# Mutating an antibody against a PadR-like regulator

The target is a PadR-like family transcriptional regulator from Sphingomonadales.

Target sequence: MRKARAPSKATRSALISLLNASEGKYGYEIMREAGIGPGTLYPMLARLEDQEILVSRWQEASVEGRPPRHIYELTKTGRIFAQSLVDATHLAPAPQLKPKSA

Starting antibody Fv, numbered sequentially along each chain: VH: QVQLQESGPGLVKPSQTLSLTCSFSGFSLSESDTGVGWIRQPSGKGLEWLAHIWDPEFISYNPSLKSRLTISKDTSKNQVSLKITSVTAADTAVYFCAHSYGADIPKFYWGQGTLVTVSS VL: DIQMTQSTSSLSASVGDRVTITCRASQSISNYLNWYQQKPGKAVKLLIYYASSLQSGVPSRFSGSGSGTDYTLTISSLQQEDFATYFCQQSFYSPLTFGQGTKLEIK

Structure prediction before any mutation:
């Protein structure tokens, strides 16, 4: 990792996962896509919520009798931040070069 | 409509392996963000979380017991199994399985529990 | 591991009483706190999740409150069927941990 201020790989992956969703995601989906365990997931999501990068809510099931699910969504600020991380993924690699650009 | 039922040996001798099975209906482990976990309660004591498994195979163990635990699933049979090796009297407890959604893991639906006694 | 402490192991109360059961976490758990009811011979039942959200099918006399390290389950008017042991449980840190329980007995 190159920058002390850059979010961790797990955090980047979670934010990118949420950026690609139009209606938010369940914690399991974030966990699976970011490749992180449950014991890492909730402290990370809580920090992002404290930073106003995301919000959470319980979504009622569309099928009667199923329990509600916890949904996580990026805020407007969070989407801007997550988009900046996508743009930054094109940063030039170390001298051994990844394709790409500049 | 979600139902879970634990089955186990009832009595196990010290040093043996305890094997438990959770059979469930009303959901499938192939459904998104669905998991099954194991919790136990020694007589007169509090509840202790043991392990969880989700689909795809995503597993979490209680670190204090991890070296003795193996959780596995058979999605086609709607079953989750737990093995605990090298049991002692401290493993005597009622064992519950429980269904959860998401990784925030409230235990929305629990089985009735099955008593396992470790005794010579 | 996060220690969950229910300072009262047993309470006696009468039908109609307001009952309060407390739970304290050894560190902040950011409202990732659940309450369960356990009766002998019955499956454990979720009452409250995320500190204050009432599970479907649970009577409205049950409520949860608190934040940070200090959480409370309240039964506003105790009923005969509320005889049970009540456990808090945090789901913020691994491993998931439970309080030792508070047994509610009717006088």
């Amino acid at each position: 990792m190159r920058k002390a201020r850059a979010p961790s790989k797990a955090t980047r992956s979670a934010l990118i996962s949420l950026l690609n969703a139009s209606e938010g995601k369940y914690g399991y989906e974030i966990m699976r896509e970011a490749g992180i365990g449950p014991g890492t997931l909730y402290p990370m999501l809580a920090r992002l919520e404290d930073q106003e990068i995301l919000v959470s809510r319980w979504q009622e099931a569309s099928v009667e009798g199923r329990p509600p699910r916890h949904i996580y969504e990026l805020t407007k600020t969070g989407r801007i931040f997550a988009q900046s991380l996508v743009d930054a993924t094109h940063l030039a690699p170390a001298p051994q070069l990844k394709p790409k650009s500049a | 409509q979600v139902q879970l039922q634990e089955s186990g040996p009832g009595l196990v001798k010290p040093s043996q392996t305890l094997s438990l099975t959770c059979s469930f209906s009303g959901f499938s482990l192939s459904e998104s963000d669905t998991g099954v976990g194991w919790i136990r309660q020694p007589s007169g004591k509090g509840l202790e979380w043991l392990a969880h498994i989700w689909d795809p195979e995503f597993i979490s163990y209680n670190p204090s017991l991890k070296s003795r635990l193996t959780i596995s699933k058979d999605t086609s049979k709607n079953q989750v199994s737990l093995k605990i090796t090298s049991v002692t009297a401290a493993d005597t407890a009622v064992y519950f399985c429980a269904h959860s959604y998401g990784a925030d893991i409230p235990k929305f639906y629990w089985g009735q529990g099955t008593l396992v006694t470790v005794s010579s | 591991d996060i220690q969950m402490t229910q300072s009262t192991s047993s309470l006696s109360a009468s039908v109609g009483d307001r009952v309060t059961i407390t739970c304290r976490a050894s560190q902040s758990i950011s409202n990732y706190l659940n309450w369960y009811q356990q009766k002998p011979g019955k499956a454990v039942k979720l009452l409250i999740y995320y500190a204050s959200s009432l599970q479907s099918g649970v009577p409205s006399r049950f409520s949860g409150s608190g934040s940070g390290t200090d959480y409370t389950l309240t039964i506003s008017s105790l009923q005969q069927e509320d005889f049970a042991t009540y456990f808090c449980q945090q789901s913020f840190y691994s491993p998931l941990t439970f309080g030792q329980g508070t047994k509610l007995e009717i006088k």

No experiments stand behind the structures or binding outcomes described here; all are computed predictions.

## 1. Heavy-chain Pro56Met/Phe108Tyr

The Pro56Met/Phe108Tyr variant's affinity is estimated to be lower than that of its parent, the starting design. It exchanges a rigid CDR-H2 proline for a flexible side chain and adds a hydroxyl to a CDR-H3 ring. Neither antibody can be placed reliably on the target, so contacts cannot explain the difference. The parent stays.

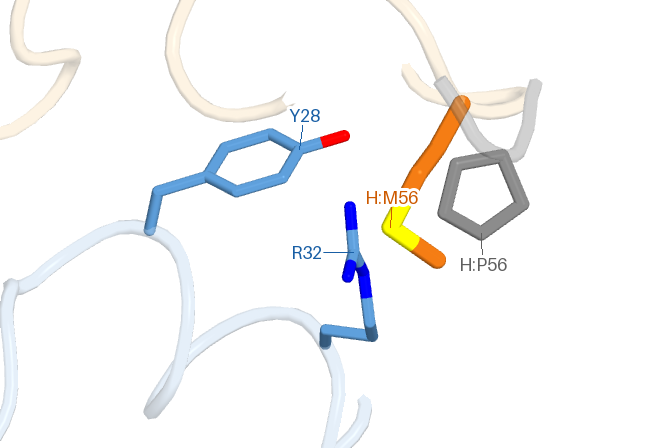
Heavy-chain Pro56Met is shown with target Tyr28 and Arg32, with the old side chain in gray, the new one in orange and target residues in blue. The close-ups each come from a single predicted structure, whose polar contacts are dashed; the description keeps to bonds found in a majority of the models.

## 2. Heavy-chain Asp33Phe and light-chain Tyr49Val

The Asp33Phe/Tyr49Val variant shows poorer predicted binding. A negative charge in CDR-H1 gives way to a hydrophobic ring, and a light-chain framework aromatic shrinks to valine. The binding mode is uncertain before and after, and both mutations are dropped.

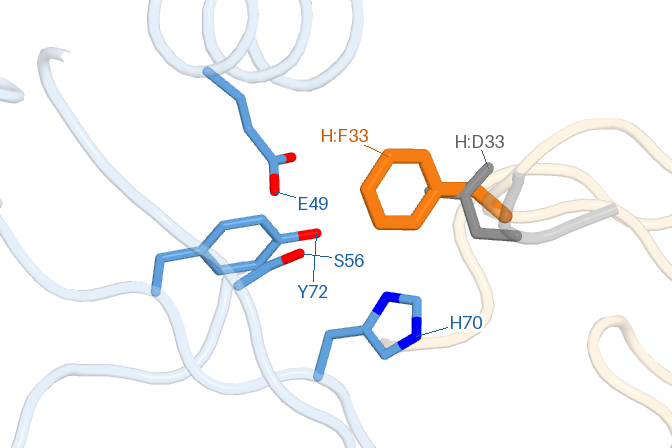
Heavy-chain Asp33Phe is shown with target Glu49, Ser56, His70 and Tyr72, with the parent laid onto the variant's pose.

## 3. Heavy-chain Gly102Val and light-chain Tyr50Thr

With Gly102Val/Tyr50Thr, modelled binding to the target is reduced. Valine allows the CDR-H3 backbone less freedom than glycine, and threonine offers less surface than tyrosine in CDR-L2. Without a dependable complex, the cause remains open. The starting design is still the parent.

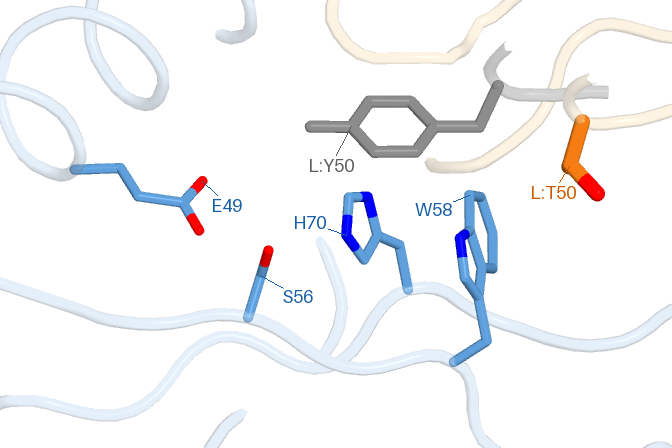
Light-chain Tyr50Thr is shown with target Glu49, Ser56, Trp58 and His70.

## 4. Heavy-chain Pro56Val/Ala103Tyr

Pro56Val/Ala103Tyr is predicted to undermine the interaction. It puts a branched side chain in CDR-H2 and a large ring in CDR-H3. The antibody again has no settled position from which to read an explanation, and the pair is discarded.

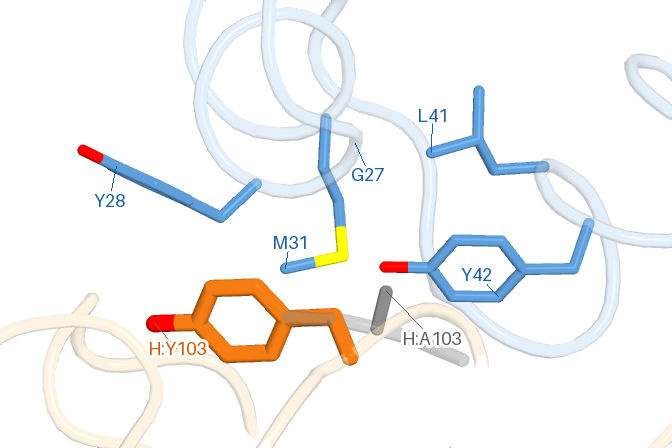
Heavy-chain Ala103Tyr is shown with target Gly27, Tyr28, Met31, Leu41 and Tyr42.

## 5. Heavy-chain Ile105Phe and light-chain Phe92Leu

If Ile105Phe/Phe92Leu is built into the antibody, the target is expected to find it a tighter partner. A credible complex now emerges. Heavy-chain Phe105, in CDR-H3, rests against target Tyr42, while light-chain Leu92, in CDR-L3, covers target Tyr42, Pro43 and Ala46.

This helical patch offers a ring and small nonpolar surfaces, which plausibly suit an aromatic side chain paired with a leucine. The mutations arrive together, so neither can take sole credit. This variant becomes the parent.

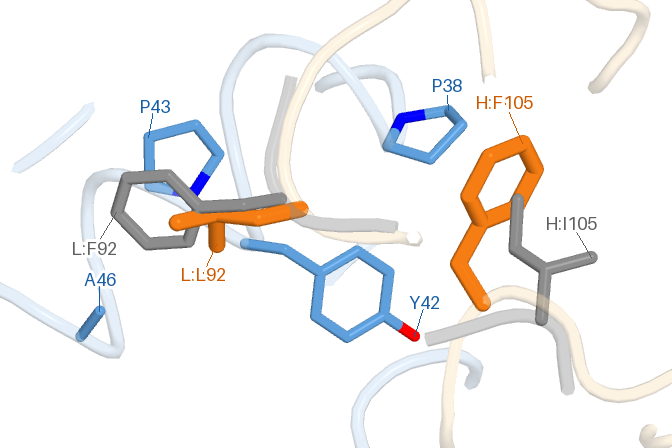
Light-chain Phe92Leu and heavy-chain Ile105Phe are shown with target Pro38, Tyr42, Pro43 and Ala46.

## 6. Heavy-chain Ser32Pro/Phe105Ile and light-chain Leu92Phe

Once Ser32Pro/Phe105Ile/Leu92Phe is in the sequence, predicted affinity is lower. The variant reverses both mutations around target Tyr42 and puts proline in CDR-H1, where serine lay against target Tyr28. The binding mode becomes uncertain again. That fits a useful role for the reversed pair, although proline's backbone constraints could also contribute. The parent is kept.

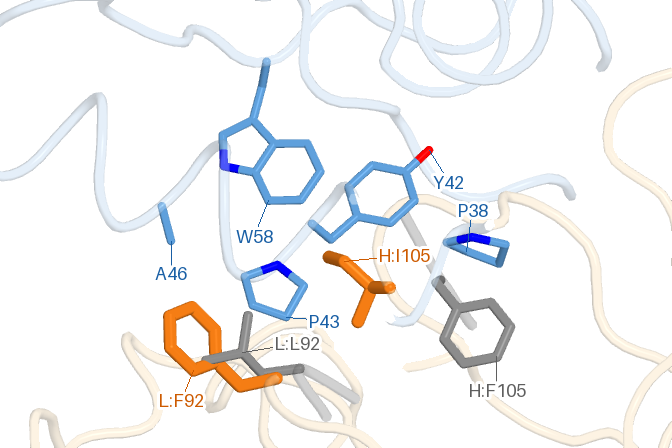
Light-chain Leu92Phe and heavy-chain Phe105Ile are shown with target Pro38, Tyr42, Pro43, Ala46 and Trp58.

## 7. Heavy-chain Phe58Met and light-chain Ser53Lys

The Phe58Met/Ser53Lys variant's affinity is estimated to be far higher than the parent's. In CDR-H2, methionine keeps phenylalanine's contacts with target Met31 and Arg32 and also reaches target Tyr28. Its flexible chain may follow this helix better than a rigid ring.

In CDR-L2, serine only grazed target Trp58, whereas lysine lies against it, as a long side chain can along an indole ring. Heavy-chain Tyr101 also gains contact with target Arg69. Either mutation could drive the gain, and both are carried forward.

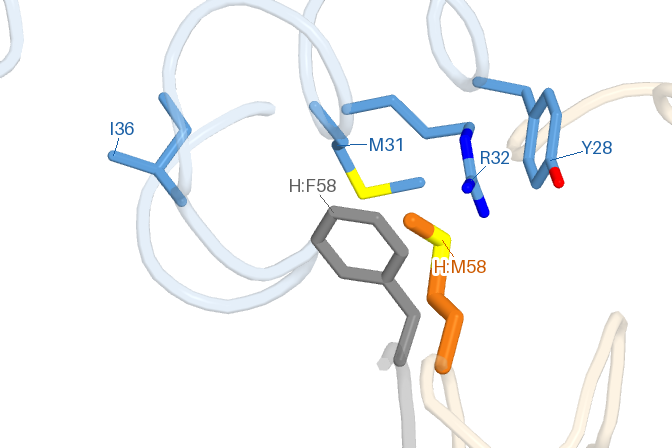
Heavy-chain Phe58Met is shown with target Tyr28, Met31, Arg32 and Ile36.

## 8. Heavy-chain Ser32Asp/Tyr101Glu

The Ser32Asp/Tyr101Glu variant shows far poorer predicted binding and can no longer be placed with confidence. In the parent, heavy-chain Ser32 merely brushes target Tyr28, while Tyr101 in CDR-H3 sits against target Pro67 and Arg69. Glutamate might look attractive near an arginine, but losing the ring's broad surface is a likely cost. The parent stands.

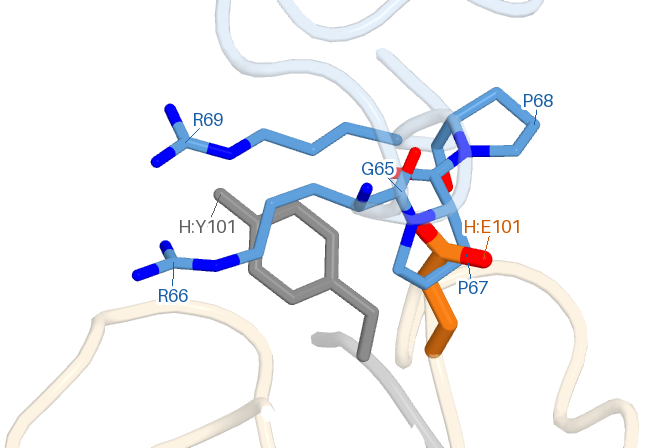
Heavy-chain Tyr101Glu is shown with target Gly65 through Arg69, with the variant laid onto the parent's pose.

## 9. Heavy-chain Asp33Met/Phe108Met/Tyr109Gly

With Asp33Met/Phe108Met/Tyr109Gly, computed binding is sharply reduced. Heavy-chain Met33 still touches target Tyr26, Tyr28 and Arg69, but cannot reproduce aspartate's salt bridge to that arginine. In CDR-H3, Met108 keeps target Pro67 but loses Pro68, and Gly109 gives up tyrosine's hydrogen bond to the backbone of target Gly65.

Heavy-chain Trp54, His99 and Pro106 lose contacts too. All three mutations remove interactions with the same target loop, which probably explains the size of the drop. None is kept.

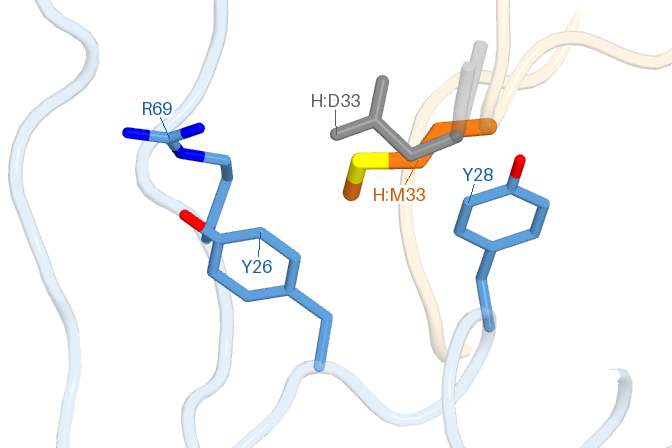
Heavy-chain Asp33Met is shown with target Tyr26, Tyr28 and Arg69.

## 10. Heavy-chain Met58Phe and light-chain Leu92Phe

Met58Phe/Leu92Phe is predicted to undermine the interaction severely. Each restored phenylalanine touches the same target residues as the side chain it replaces. The losses appear in CDR-H3, where His99, Phe105 and Pro106 part from target Pro67, Tyr42 and Trp58, respectively. One or both rings may fit locally at the expense of that loop's seating. The parent is retained.

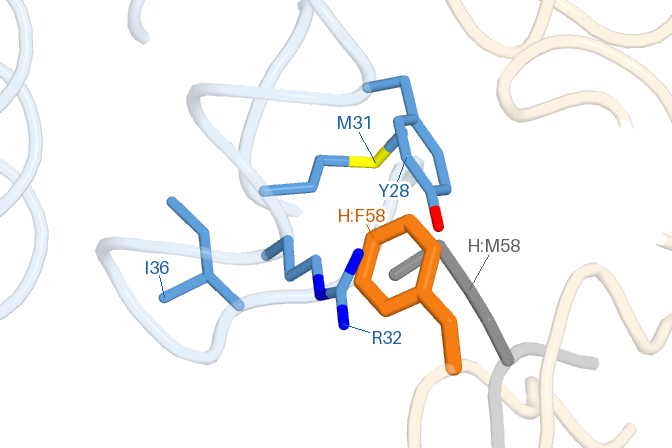
Heavy-chain Met58Phe is shown with target Tyr28, Met31, Arg32 and Ile36.

## 11. Heavy-chain Ser32Asp/Gly35Glu/Trp54Phe

An antibody carrying Ser32Asp/Gly35Glu/Trp54Phe is expected to be a tighter partner for the target. In CDR-H1, Asp32 turns a glancing contact with target Tyr28 into packing and a backbone hydrogen bond. In CDR-H2, the smaller Phe54 keeps target Tyr28 and adds Met31. Heavy-chain position 35 has no lasting target contact before or after, and heavy-chain His99 loses target Pro67.

A closer fit around target Tyr28 is a reasonable explanation, though no mutation is isolated. Ser32Asp's presence here also points to Tyr101Glu as the likelier problem in variant 8. All three mutations enter the new parent.

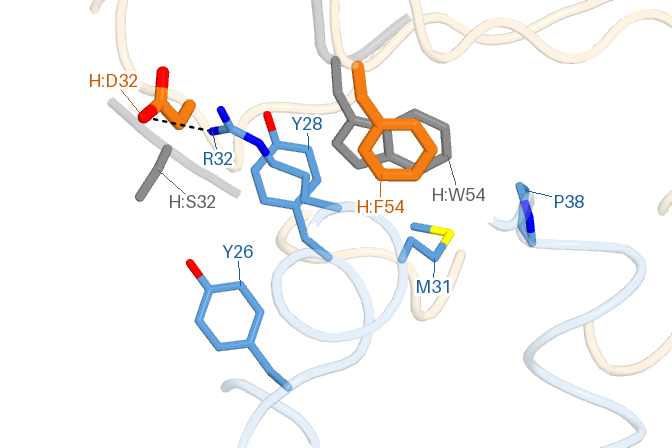
Heavy-chain Trp54Phe and Ser32Asp are shown with target Tyr26, Tyr28, Met31, Arg32 and Pro38.

## 12. Heavy-chain Asp33Lys/Ala103Leu

Once Asp33Lys/Ala103Leu is in place, estimated affinity is lower. The charge reversal in CDR-H1 removes the salt bridge to target Arg69 and the contact with target Tyr26. In CDR-H3, leucine trades target Gly27 for Pro38 and stays against target Tyr42, but loses alanine's backbone hydrogen bond to it.

Nearby polar contacts rearrange: target Arg66 switches from heavy-chain Glu31 to Asp32, and heavy-chain Asp55 moves from target Tyr28 to Arg32. The new pairings apparently do not repay the losses, and the parent stays.

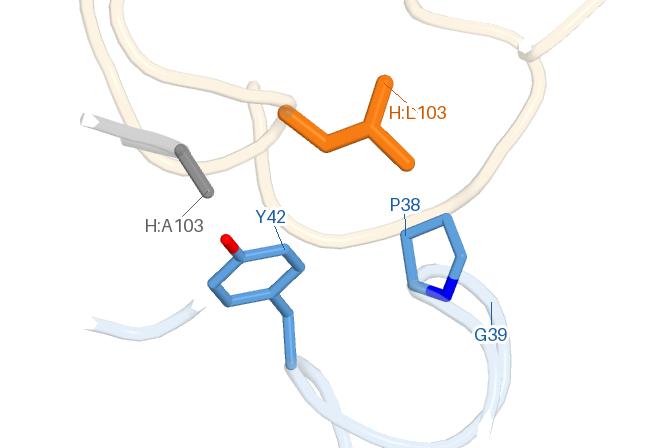
Heavy-chain Ala103Leu is shown with target Pro38, Gly39 and Tyr42, with the parent laid onto the variant's pose.

## 13. Heavy-chain Tyr101Ala and light-chain Ser30Gly

The Tyr101Ala/Ser30Gly variant's affinity is estimated to be far below the parent's. Heavy-chain Tyr101 lies against target Arg66, Pro67 and Arg69 and hydrogen-bonds to both arginines; alanine retains only the proline contact. The CDR-L1 mutation removes just a faint touch on target Ala46. Read alongside variant 8, this suggests that the tyrosine is the main loss. Both mutations are dropped.

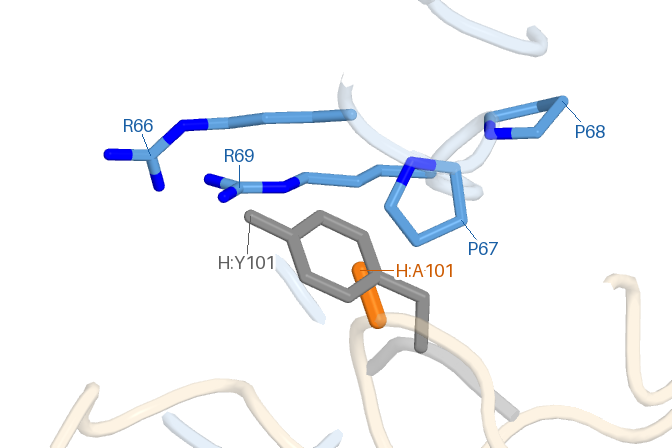
Heavy-chain Tyr101Ala is shown with target Arg66, Pro67, Pro68 and Arg69.

## 14. Heavy-chain Met58Tyr and light-chain Leu92Tyr

The Met58Tyr/Leu92Tyr variant shows much poorer predicted binding, with no reliable placement on the target. Rings replace the methionine lying along target Tyr28, Met31 and Arg32 and the leucine covering target Tyr42, Pro43 and Ala46. As in variant 10, at least one of these helical patches seems to prefer a nonaromatic partner. The parent is unchanged.

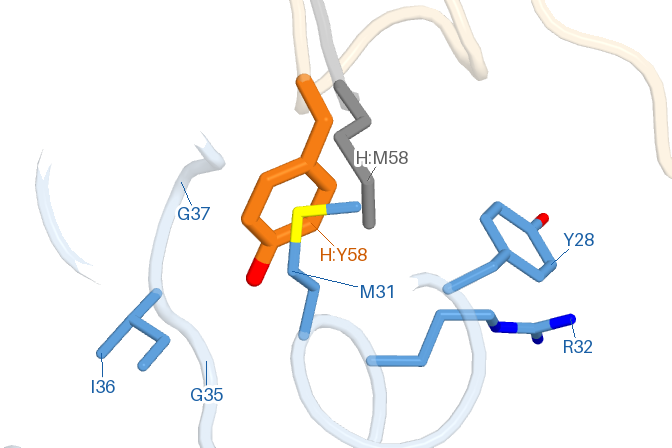
Heavy-chain Met58Tyr is shown with target Tyr28, Met31, Arg32 and Ile36, with the variant laid onto the parent's pose.

## 15. Light-chain Tyr32Leu/Tyr49Phe

With Tyr32Leu/Tyr49Phe, modelled binding is reduced. In CDR-L1, Tyr32 leans on target His70 and hydrogen-bonds to target Tyr72, whereas leucine makes no persistent contact. Framework Phe49 preserves the packing against target Trp58 and Pro68, making Tyr32Leu the likelier cause. Heavy-chain Tyr101 also loses its hydrogen bond to target Arg69. Neither mutation is kept.

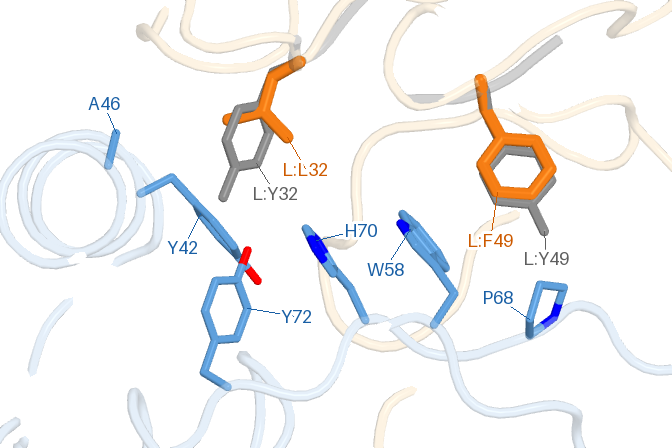
Light-chain Tyr49Phe and Tyr32Leu are shown with target Trp58, Pro68, His70 and Tyr72.

## 16. Heavy-chain Asp55Ile/Asp104Ile

Asp55Ile/Asp104Ile is predicted to weaken the interaction. In CDR-H3, Asp104 sits against target Trp58 and His70 and hydrogen-bonds to the histidine; isoleucine gives this up and only skims target Tyr42. In CDR-H2, Ile55 still bonds to target Tyr28, through the backbone.

Heavy-chain Pro56 gains target Tyr28, but heavy-chain Met58 loses target Tyr28 and Arg32, and heavy-chain Tyr101 loses its bond to target Arg69. The aspartates may help position their loops, and the parent keeps both.

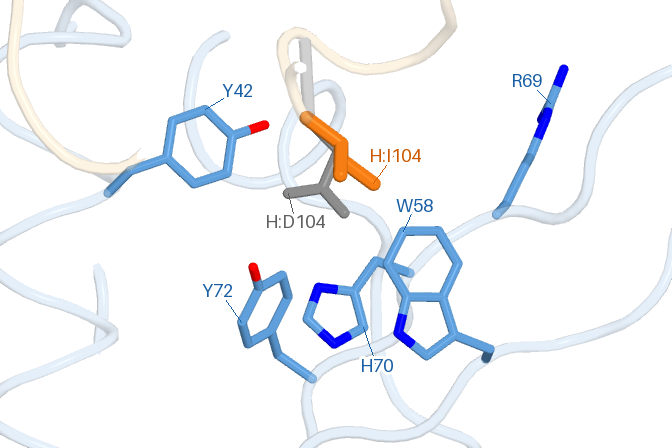
Heavy-chain Asp104Ile is shown with target Tyr42, Trp58, Arg69, His70 and Tyr72.

## 17. Heavy-chain Met58Thr/Asp104Thr

If Met58Thr/Asp104Thr is introduced, the antibody is expected to be a looser partner. Heavy-chain Thr58 loses hold of the target helix, probably because it is too short. Heavy-chain Thr104 touches target Tyr42 instead of Trp58 and His70, so its hydroxyl does not appear to substitute for the carboxylate. Hydrogen bonds from heavy-chain Asp55 and Tyr101 to target Tyr28 and Arg69, respectively, also disappear. The parent stays.

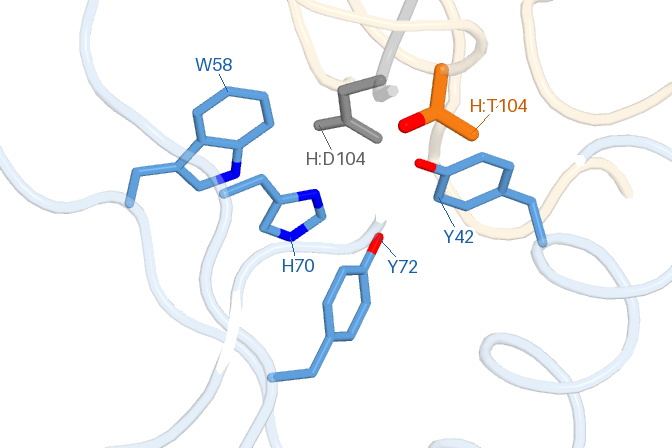
Heavy-chain Asp104Thr is shown with target Tyr42, Trp58, His70 and Tyr72.

## The resulting design

Variant 11 is the best overall, with a confidently modelled interface and far better predicted binding than the start. It carries heavy-chain Ser32Asp/Gly35Glu/Trp54Phe/Phe58Met/Ile105Phe and light-chain Ser53Lys/Phe92Leu.

Final sequence: VH: QVQLQESGPGLVKPSQTLSLTCSFSGFSLSEDDTEVGWIRQPSGKGLEWLAHIFDPEMISYNPSLKSRLTISKDTSKNQVSLKITSVTAADTAVYFCAHSYGADFPKFYWGQGTLVTVSS VL: DIQMTQSTSSLSASVGDRVTITCRASQSISNYLNWYQQKPGKAVKLLIYYASKLQSGVPSRFSGSGSGTDYTLTISSLQQEDFATYFCQQSLYSPLTFGQGTKLEIK

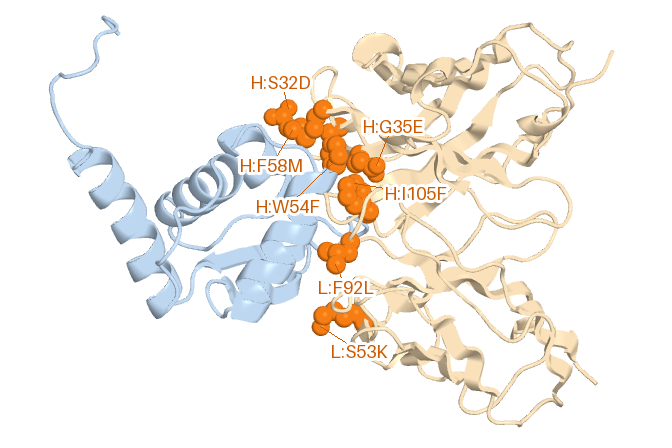
The final complex shows the target in pale blue and the antibody in pale orange, with side chains that differ from the start as orange spheres.

## What this target wants from a binder

Every variant combines mutations, so preferences at single positions are inferences.

Along the target's Gly65 to Arg69 stretch, the predictions favor acids for the arginines and rings for the prolines. Heavy-chain Glu31 and Asp33 supply the salt bridges, while heavy-chain Tyr101, Phe108 and Tyr109 supply the packing, with hydrogen bonds from the tyrosines.

On the target's helices, they favor hydrophobic side chains of the right shape. Around target Tyr28 and Met31, that means heavy-chain Phe54 and a long, flexible Met58, supported by hydrogen bonds from Asp32 and Asp55. Around target Tyr42, it means a small heavy-chain Ala103, an aromatic heavy-chain Phe105 and an aliphatic light-chain Leu92.

On the strands bearing target Trp58, His70 and Tyr72, they favor heavy-chain Asp104, light-chain Tyr32, rings at light-chain positions 49 and 50, and the reach of light-chain Lys53.

The predictions argue against removing the acids at heavy-chain positions 33 and 104, stripping the ring from heavy-chain Tyr101, shortening heavy-chain Met58, or placing aromatics at heavy-chain 58 and light-chain 92 together.